# Antibody designs against a HicA family toxin

The target is a bacterial type II toxin-antitoxin system HicA family toxin.

Target sequence: MPKKIRELIRELGNSGFYEISRAGKGSHRKFAHLNYSGSVTVSGNPSDDAKPYQEKQVRIASEVTKS

Starting Fv, numbered sequentially along each chain: VH: EVQLVESGGGLVQPGGSLRLSCAASGFTFDVYMVHWVRQAPGKGLEWVAATWPGYDLSTYADSVKGRFTISADTSKNTAYLQMNSLRAEDTAVYYCARADDDSSTYFAYWGQGTLVTVSS VL: DIQMTQSPSSLSASVGDRVTITCRASQSIYDLLAWYQQKPGKAPKLLIYSASSLQSGVPSRFSGSRSGTDFTLTISSLQPEDFATYYCQQTARYGTFGQGTKVEIK

Modelled complex:
Amino acid sequence: MPKKIRELIRELGNSGFYEISRAGKGSHRKFAHLNYSGSVTVSGNPSDDAKPYQEKQVRIASEVTKS
Amino acid sequence: EVQLVESGGGLVQPGGSLRLSCAASGFTFDVYMVHWVRQAPGKGLEWVAATWPGYDLSTYADSVKGRFTISADTSKNTAYLQMNSLRAEDTAVYYCARADDDSSTYFAYWGQGTLVTVSS
Amino acid sequence: DIQMTQSPSSLSASVGDRVTITCRASQSIYDLLAWYQQKPGKAPKLLIYSASSLQSGVPSRFSGSRSGTDFTLTISSLQPEDFATYYCQQTARYGTFGQGTKVEIK
Repeated sequence: MPKKIRELIRELGNSGFYEISRAGKGSHRKFAHLNYSGSVTVSGNPSDDAKPYQEKQVRIASEVTKS
Repeated sequence: EVQLVESGGGLVQPGGSLRLSCAASGFTFDVYMVHWVRQAPGKGLEWVAATWPGYDLSTYADSVKGRFTISADTSKNTAYLQMNSLRAEDTAVYYCARADDDSSTYFAYWGQGTLVTVSS
Repeated sequence: DIQMTQSPSSLSASVGDRVTITCRASQSIYDLLAWYQQKPGKAPKLLIYSASSLQSGVPSRFSGSRSGTDFTLTISSLQPEDFATYYCQQTARYGTFGQGTKVEIK
């Protein structure tokens, strides 16, 4: 079963990412982490199924920020 | 054309302070992280600090935490590095740099550098 | 903290030689690695991003590759203008650079 967008956002939060902006209604959300050089942009409504590239992006960002 | 121009370098005694500026042009300033990278004479590159001008987000290398403060003024498209309690080992050319896009992690754009010399 | 071990520290080669420079990351960084060229008195110039992608305007004799945590910059046929110092950088967690490789032309 694909993860929901809200699950990806929760995983980012659990890894220490925090939201830094919201643009428009139910649209792109951007997350930063003190120890991550880039940002993670998550698009889609929280109830939508995540796409494989979104799951991969969140996984990589979460894994490279582990001590 | 993306441009970054550093200024404010000079000679300062140990324990002193300097503020460096990175004037930015050719892009939407508050969208991108701005980084400071330094290079001691004859040595390699060392990342120093980053700020995200639109989000009041800053992070520092351990070697400068508590002594340096990075900031930005979005009305002037300028990032700053306030350097306090300077030491001889802070002597370096200081570059500001920006990634290729707002999610990228590599530095496509660099300024020309400004020299800071900390010496008695 | 992510350590980058770059080798060699220097090398001498002739025009036309194939040159290989390596970096090893102390932990997985996926493809989050960049290569830079720096000539004396100049700012670094981005050559390769995302481990293997060639930056616009960079000659095709430059290439990058990854095997696990080992990364390689290759210059397929060294030119006189390639005299420079080369740096890798992990781009996952704020800018840890390798120590640099000085390439001298014989």

All structures and effects on binding described here come from prediction, not from laboratory measurement.

## CDR-L3 and the target's 34–38 loop

The first design makes the edit L:T91V (H: and L: mark the heavy and light chains; target residues have no prefix). The original threonine forms a backbone hydrogen bond to S37. The modelled interface improves greatly, and this design becomes the template for further edits. Valine itself only grazes S37, but H:S103 gains hydrogen bonds to K30 and S39. Replacing a hydroxyl with a methyl may settle the neighbouring loops, although the local contacts do not explain so large a gain.

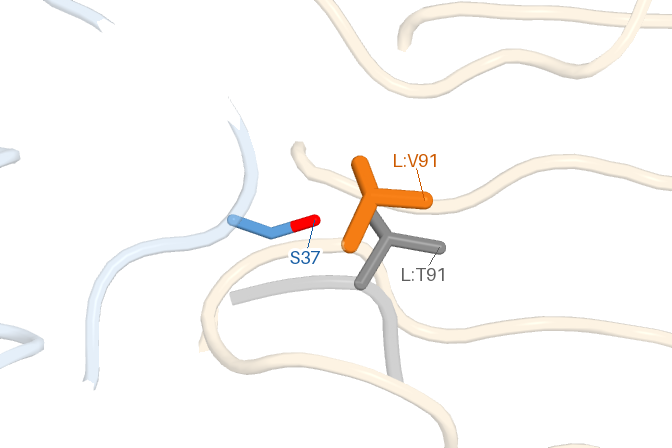
L:T91V beside target S37, with the old side chain in gray, the new one in orange and the target in blue. These views use one predicted model apiece and draw its polar contacts as dashes; the text goes by what most predictions agree on, which may be fewer bonds.

Next comes L:Y94W, where tyrosine lies against Y36 and S37 and hydrogen-bonds to the backbone of Y36 and G38. The modelled interface improves, and the edit joins the template. Tryptophan covers N35, Y36 and S37 and hydrogen-bonds to the backbone of target L34, while L:L32 gains contact with I60 and V64. The broader ring probably covers more of the loop while still offering a hydrogen-bond donor.

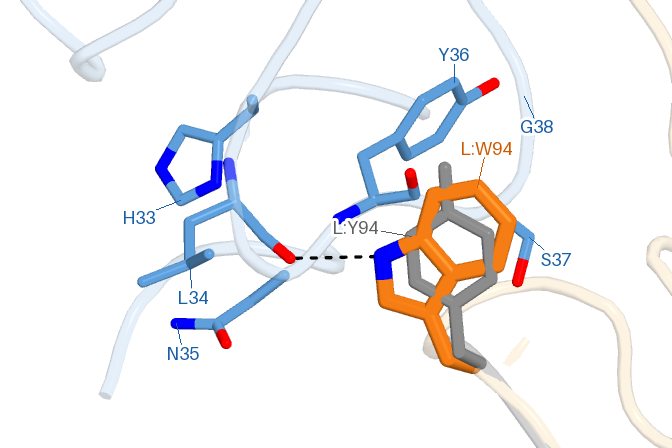
L:Y94W with target residues H33 to G38.

L:W94L replaces that tryptophan, which spans L34 to S37, with an aliphatic residue. The modelled interface deteriorates, so tryptophan stays. Leucine hardly reaches the loop and makes no hydrogen bond to it, which suggests that hydrophobicity alone is not enough here.

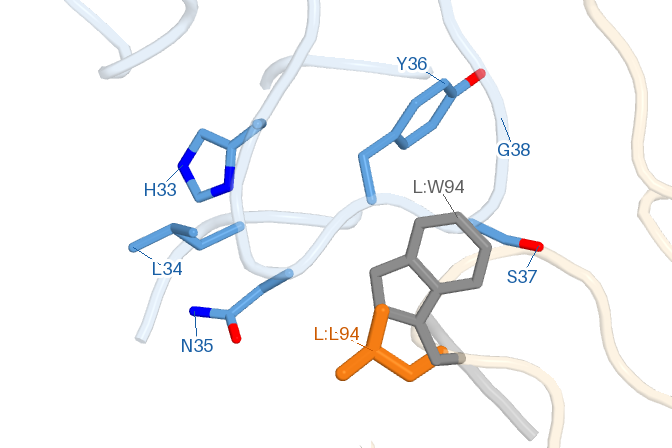
L:W94L with target residues H33 to G38.

## Charged contacts, the loop and the rim

H:D102Y alters a CDR-H3 aspartate that forms a salt bridge with K30. This design's modelled interface deteriorates, and it is set aside. Tyrosine only brushes the lysine, and neighbouring H:S103 loses its hydrogen bonds to K30 and T41. A large neutral ring is probably a poor replacement for the carboxylate that balances the lysine's charge.

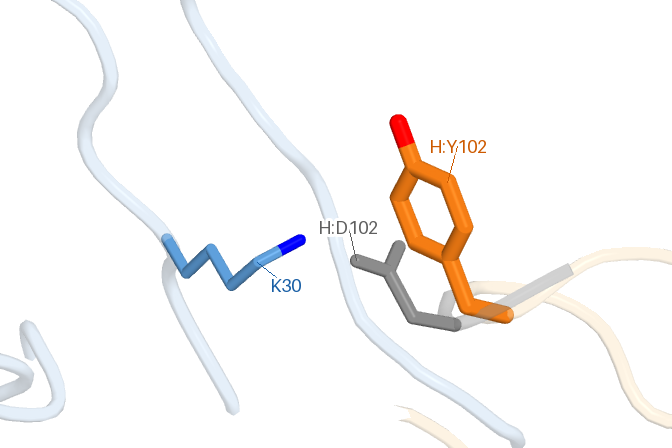
H:D102Y beside target K30.

Back in CDR-L3, L:W94G removes the side chain that rests on N35, Y36 and S37. The modelled interface deteriorates relative to the template. Glycine keeps just the backbone hydrogen bond to S37, so the ring's packing and its bond to L34 appear to matter.

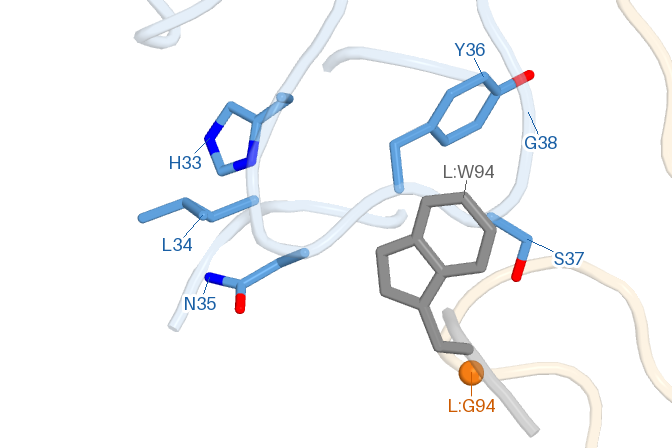
L:W94G with target residues H33 to G38.

In CDR-H1, H:D30S replaces an aspartate paired with R22 in a salt bridge. The modelled interface is essentially unchanged, and the template keeps aspartate. Serine makes no lasting contact with the target. The ion pair may be exposed enough that water compensates for its loss.

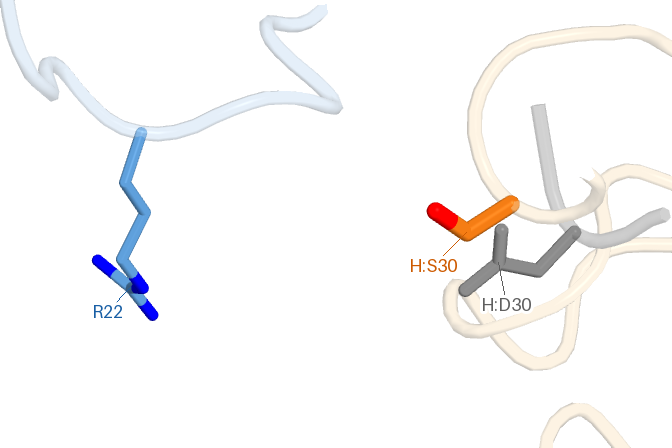
H:D30S beside target R22.

L:S28T edits a CDR-L1 serine that only skims V64. There is little change in the modelled interface, and the edit is dropped. Threonine is just as peripheral, so its extra methyl presumably finds nothing to rest against.

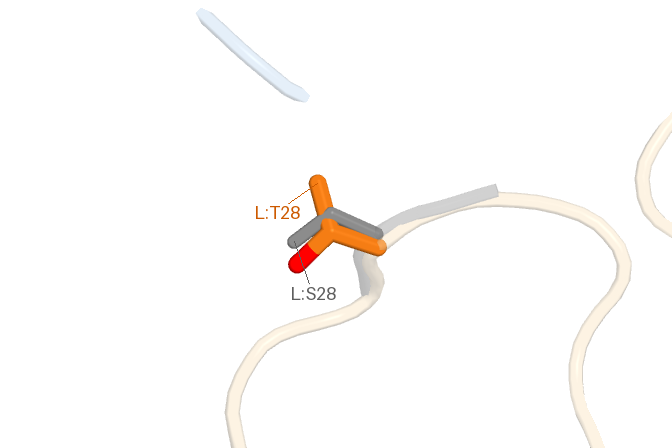
L:S28T, with no target residue near enough to be drawn.

## Around target S37

L:V91H changes a valine whose backbone hydrogen-bonds to S37 in the current template. With this edit the modelled interface deteriorates, and valine is retained. Histidine has scant contact with S37, and L:L32 loses its packing against V64. The ring may be too bulky for this spot.

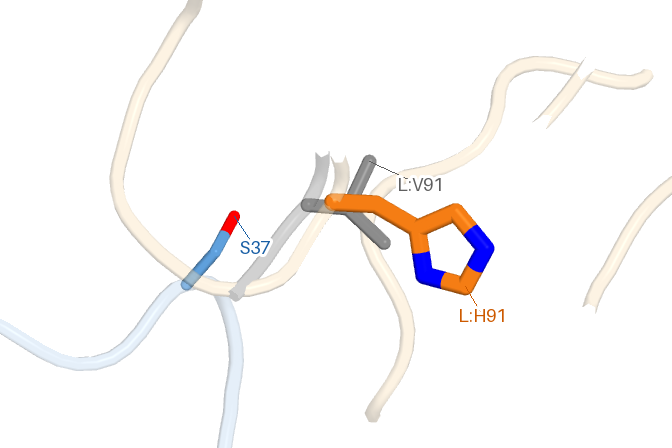
L:V91H beside target S37.

On the CDR-H3 side, H:T105N replaces a threonine that packs against S37. The modelled interface deteriorates sharply, leaving the template as it is. Asparagine hydrogen-bonds to S37 but no longer packs against it. The close fit of the branched threonine seems more valuable than that polar contact.

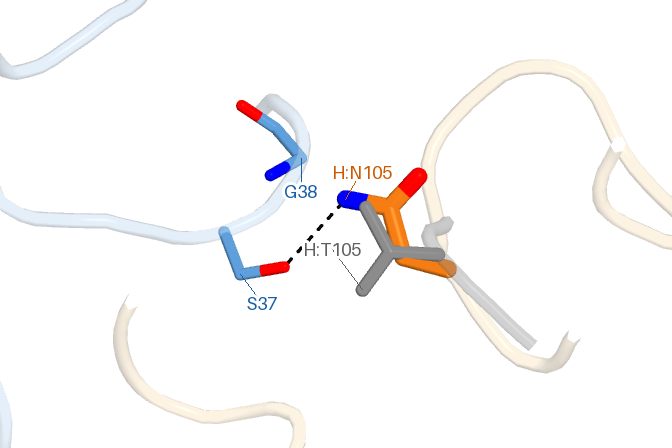
H:T105N with target S37 and G38.

L:R93N shortens an arginine that lies against N35 and hydrogen-bonds to the backbone of V64 and K66. The modelled interface holds about level, and arginine stays. Asparagine keeps the N35 contact and makes a backbone hydrogen bond to S37. Either that offsets the lost bonds at the end of the target helix, or they contribute little.

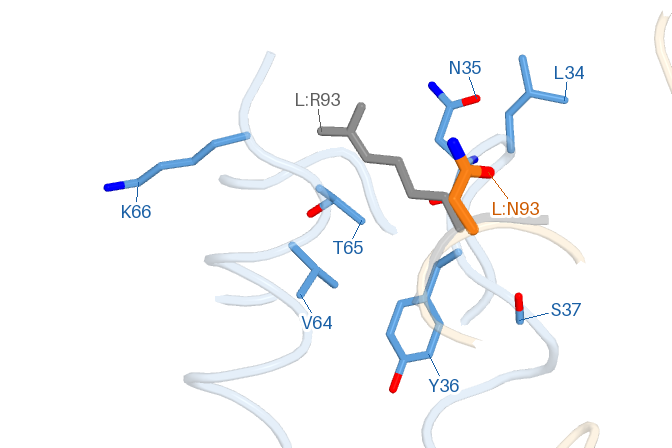
L:R93N with target L34 to S37 and V64 to K66.

H:T105G removes the threonine side chain that sits against S37. A large deterioration of the modelled interface follows, and the edit is discarded. Glycine has no stable target contact and may also loosen CDR-H3. As with asparagine, the lost packing is a likely cause.

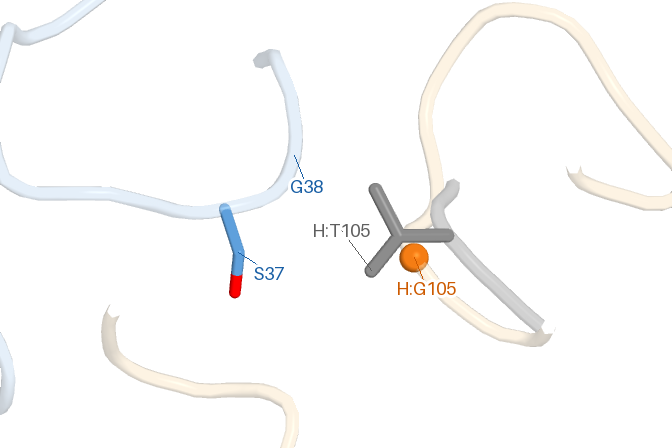
H:T105G with target S37 and G38.

L:V91N puts a small amide in place of the valine that bonds to S37 through its backbone. The modelled interface stays much the same, so valine remains. Asparagine makes little contact with S37. Since this polar residue is tolerated, hydrophobicity cannot be the whole reason for valine's advantage over threonine, and the contacts leave that difference unexplained.

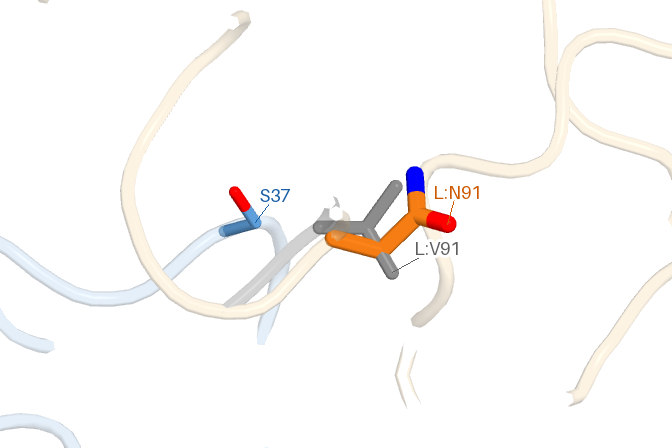
L:V91N beside target S37.

## The heavy chain and the surface around target K30

H:S103D edits a CDR-H3 serine that hydrogen-bonds to K30 and T41 and pairs backbone to backbone with S39. The modelled interface improves, and the edit enters the template. Aspartate keeps the backbone pairing, forms a salt bridge with K30, hydrogen-bonds to S39 and T41, and packs against S39 and V40. Its carboxylate probably suits this cluster of a lysine and hydroxyl donors well enough to outweigh the I20 packing lost by H:W52 and H:L57.

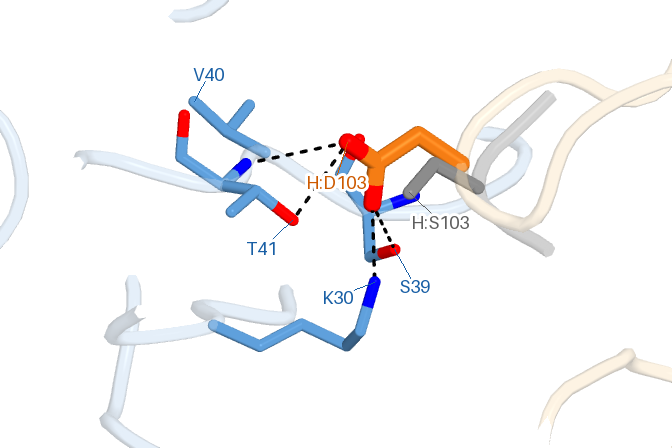
H:S103D with target K30, S39, V40 and T41.

H:T105N is tried on this template, where threonine both packs against and hydrogen-bonds to S37. Here the modelled interface deteriorates, and threonine is kept. Asparagine preserves only the hydrogen bond, while H:D103 loses contact with V40 and the T41 backbone. The penalty is smaller than before, but again points to threonine's shape.

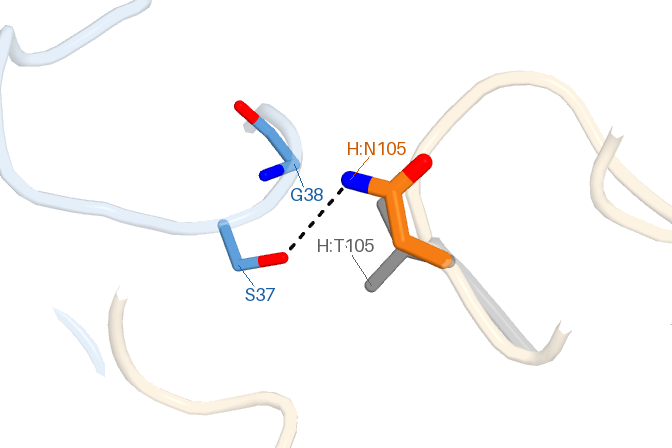
H:T105N on the template carrying H:D103, with target S37 and G38.

In CDR-H2, H:W52R replaces a tryptophan that now only grazes I20, G38 and S39. The modelled interface shows no clear change, and the edit is not adopted. Arginine packs against I20 and hydrogen-bonds to S39, but brings a positive charge close to K30. These effects may cancel.

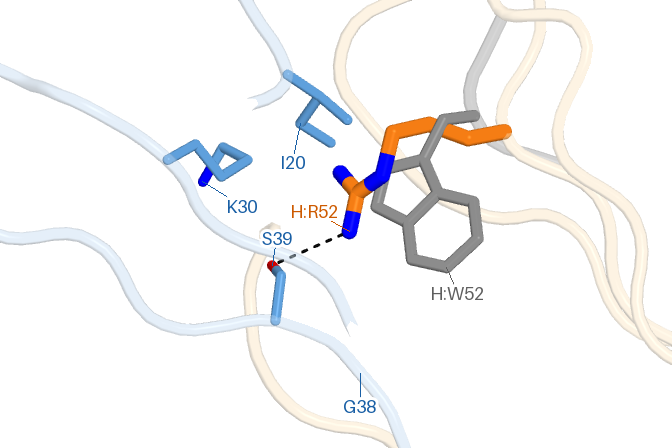
H:W52R with target I20, K30, G38 and S39.

H:Y55F removes the hydroxyl from a tyrosine resting on I20, S21, R22 and K30. The modelled interface is comparable to the template's, which keeps tyrosine. Phenylalanine retains only the packing on I20 and S21, and the salt bridge between H:D30 and R22 disappears. This fits the earlier sign that the R22 pairing is dispensable.

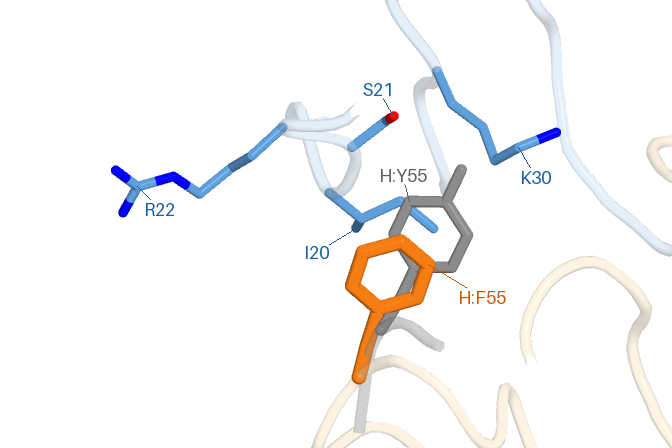
H:Y55F with target I20, S21, R22 and K30.

H:Y55Q exchanges the same tyrosine, with its contacts to I20, S21, R22 and K30, for a flexible amide. Again the modelled interface is about unchanged, and tyrosine stays. Glutamine hydrogen-bonds to the S21 backbone and lies against R22, while H:W52 gains packing on I20 and A32. This patch seems to accept either an aromatic or a polar partner.

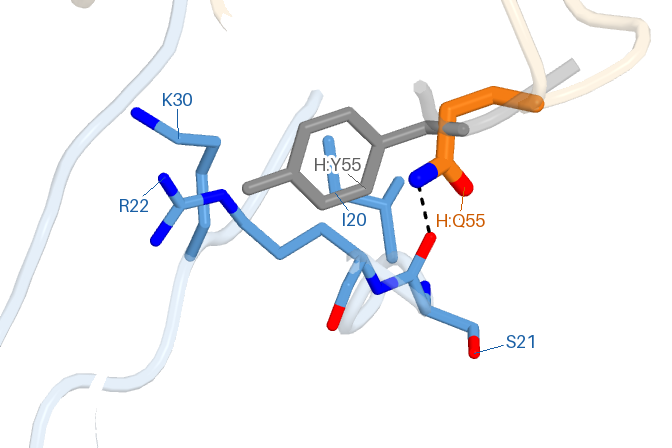
H:Y55Q with target I20, S21, R22 and K30.

## The resulting complex

The best design overall carries L:T91V/L:Y94W/H:S103D. Its modelled interface improves greatly on the starting one, although the prediction is only moderately confident.

Final sequence: VH: EVQLVESGGGLVQPGGSLRLSCAASGFTFDVYMVHWVRQAPGKGLEWVAATWPGYDLSTYADSVKGRFTISADTSKNTAYLQMNSLRAEDTAVYYCARADDDDSTYFAYWGQGTLVTVSS VL: DIQMTQSPSSLSASVGDRVTITCRASQSIYDLLAWYQQKPGKAPKLLIYSASSLQSGVPSRFSGSRSGTDFTLTISSLQPEDFATYYCQQVARWGTFGQGTKVEIK

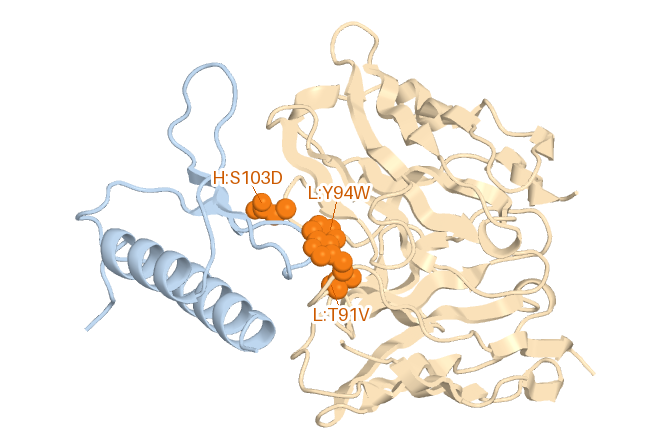
The whole final complex, with the target in pale blue, the binder in pale orange and the side chains that differ from the start as orange spheres.

## What this target wants from a binder

The predictions favor a binder that holds the target's 34–38 loop with both CDR3 loops. At L:94 they prefer tryptophan, a broad ring with a hydrogen-bond donor, over tyrosine, leucine or glycine. At H:105 they prefer threonine packed against S37, with asparagine and glycine both costly. At L:91, valine or asparagine does well, while threonine and histidine are best avoided.

Near K30 and the adjacent strand, the predictions favor short acidic side chains. Aspartate at H:103 engages K30, S39 and T41 together, and aspartate at H:102 should not be traded for tyrosine.

L:Y30 and L:L32 provide hydrophobic contact with the target helix around I60, but neither is edited, so their preferences remain unknown. H:30, H:52, H:55, L:28 and L:93 tolerate the substitutions tried without a predicted gain. They offer the most freedom, provided the fit around S37 and the charge pairing at K30 are preserved.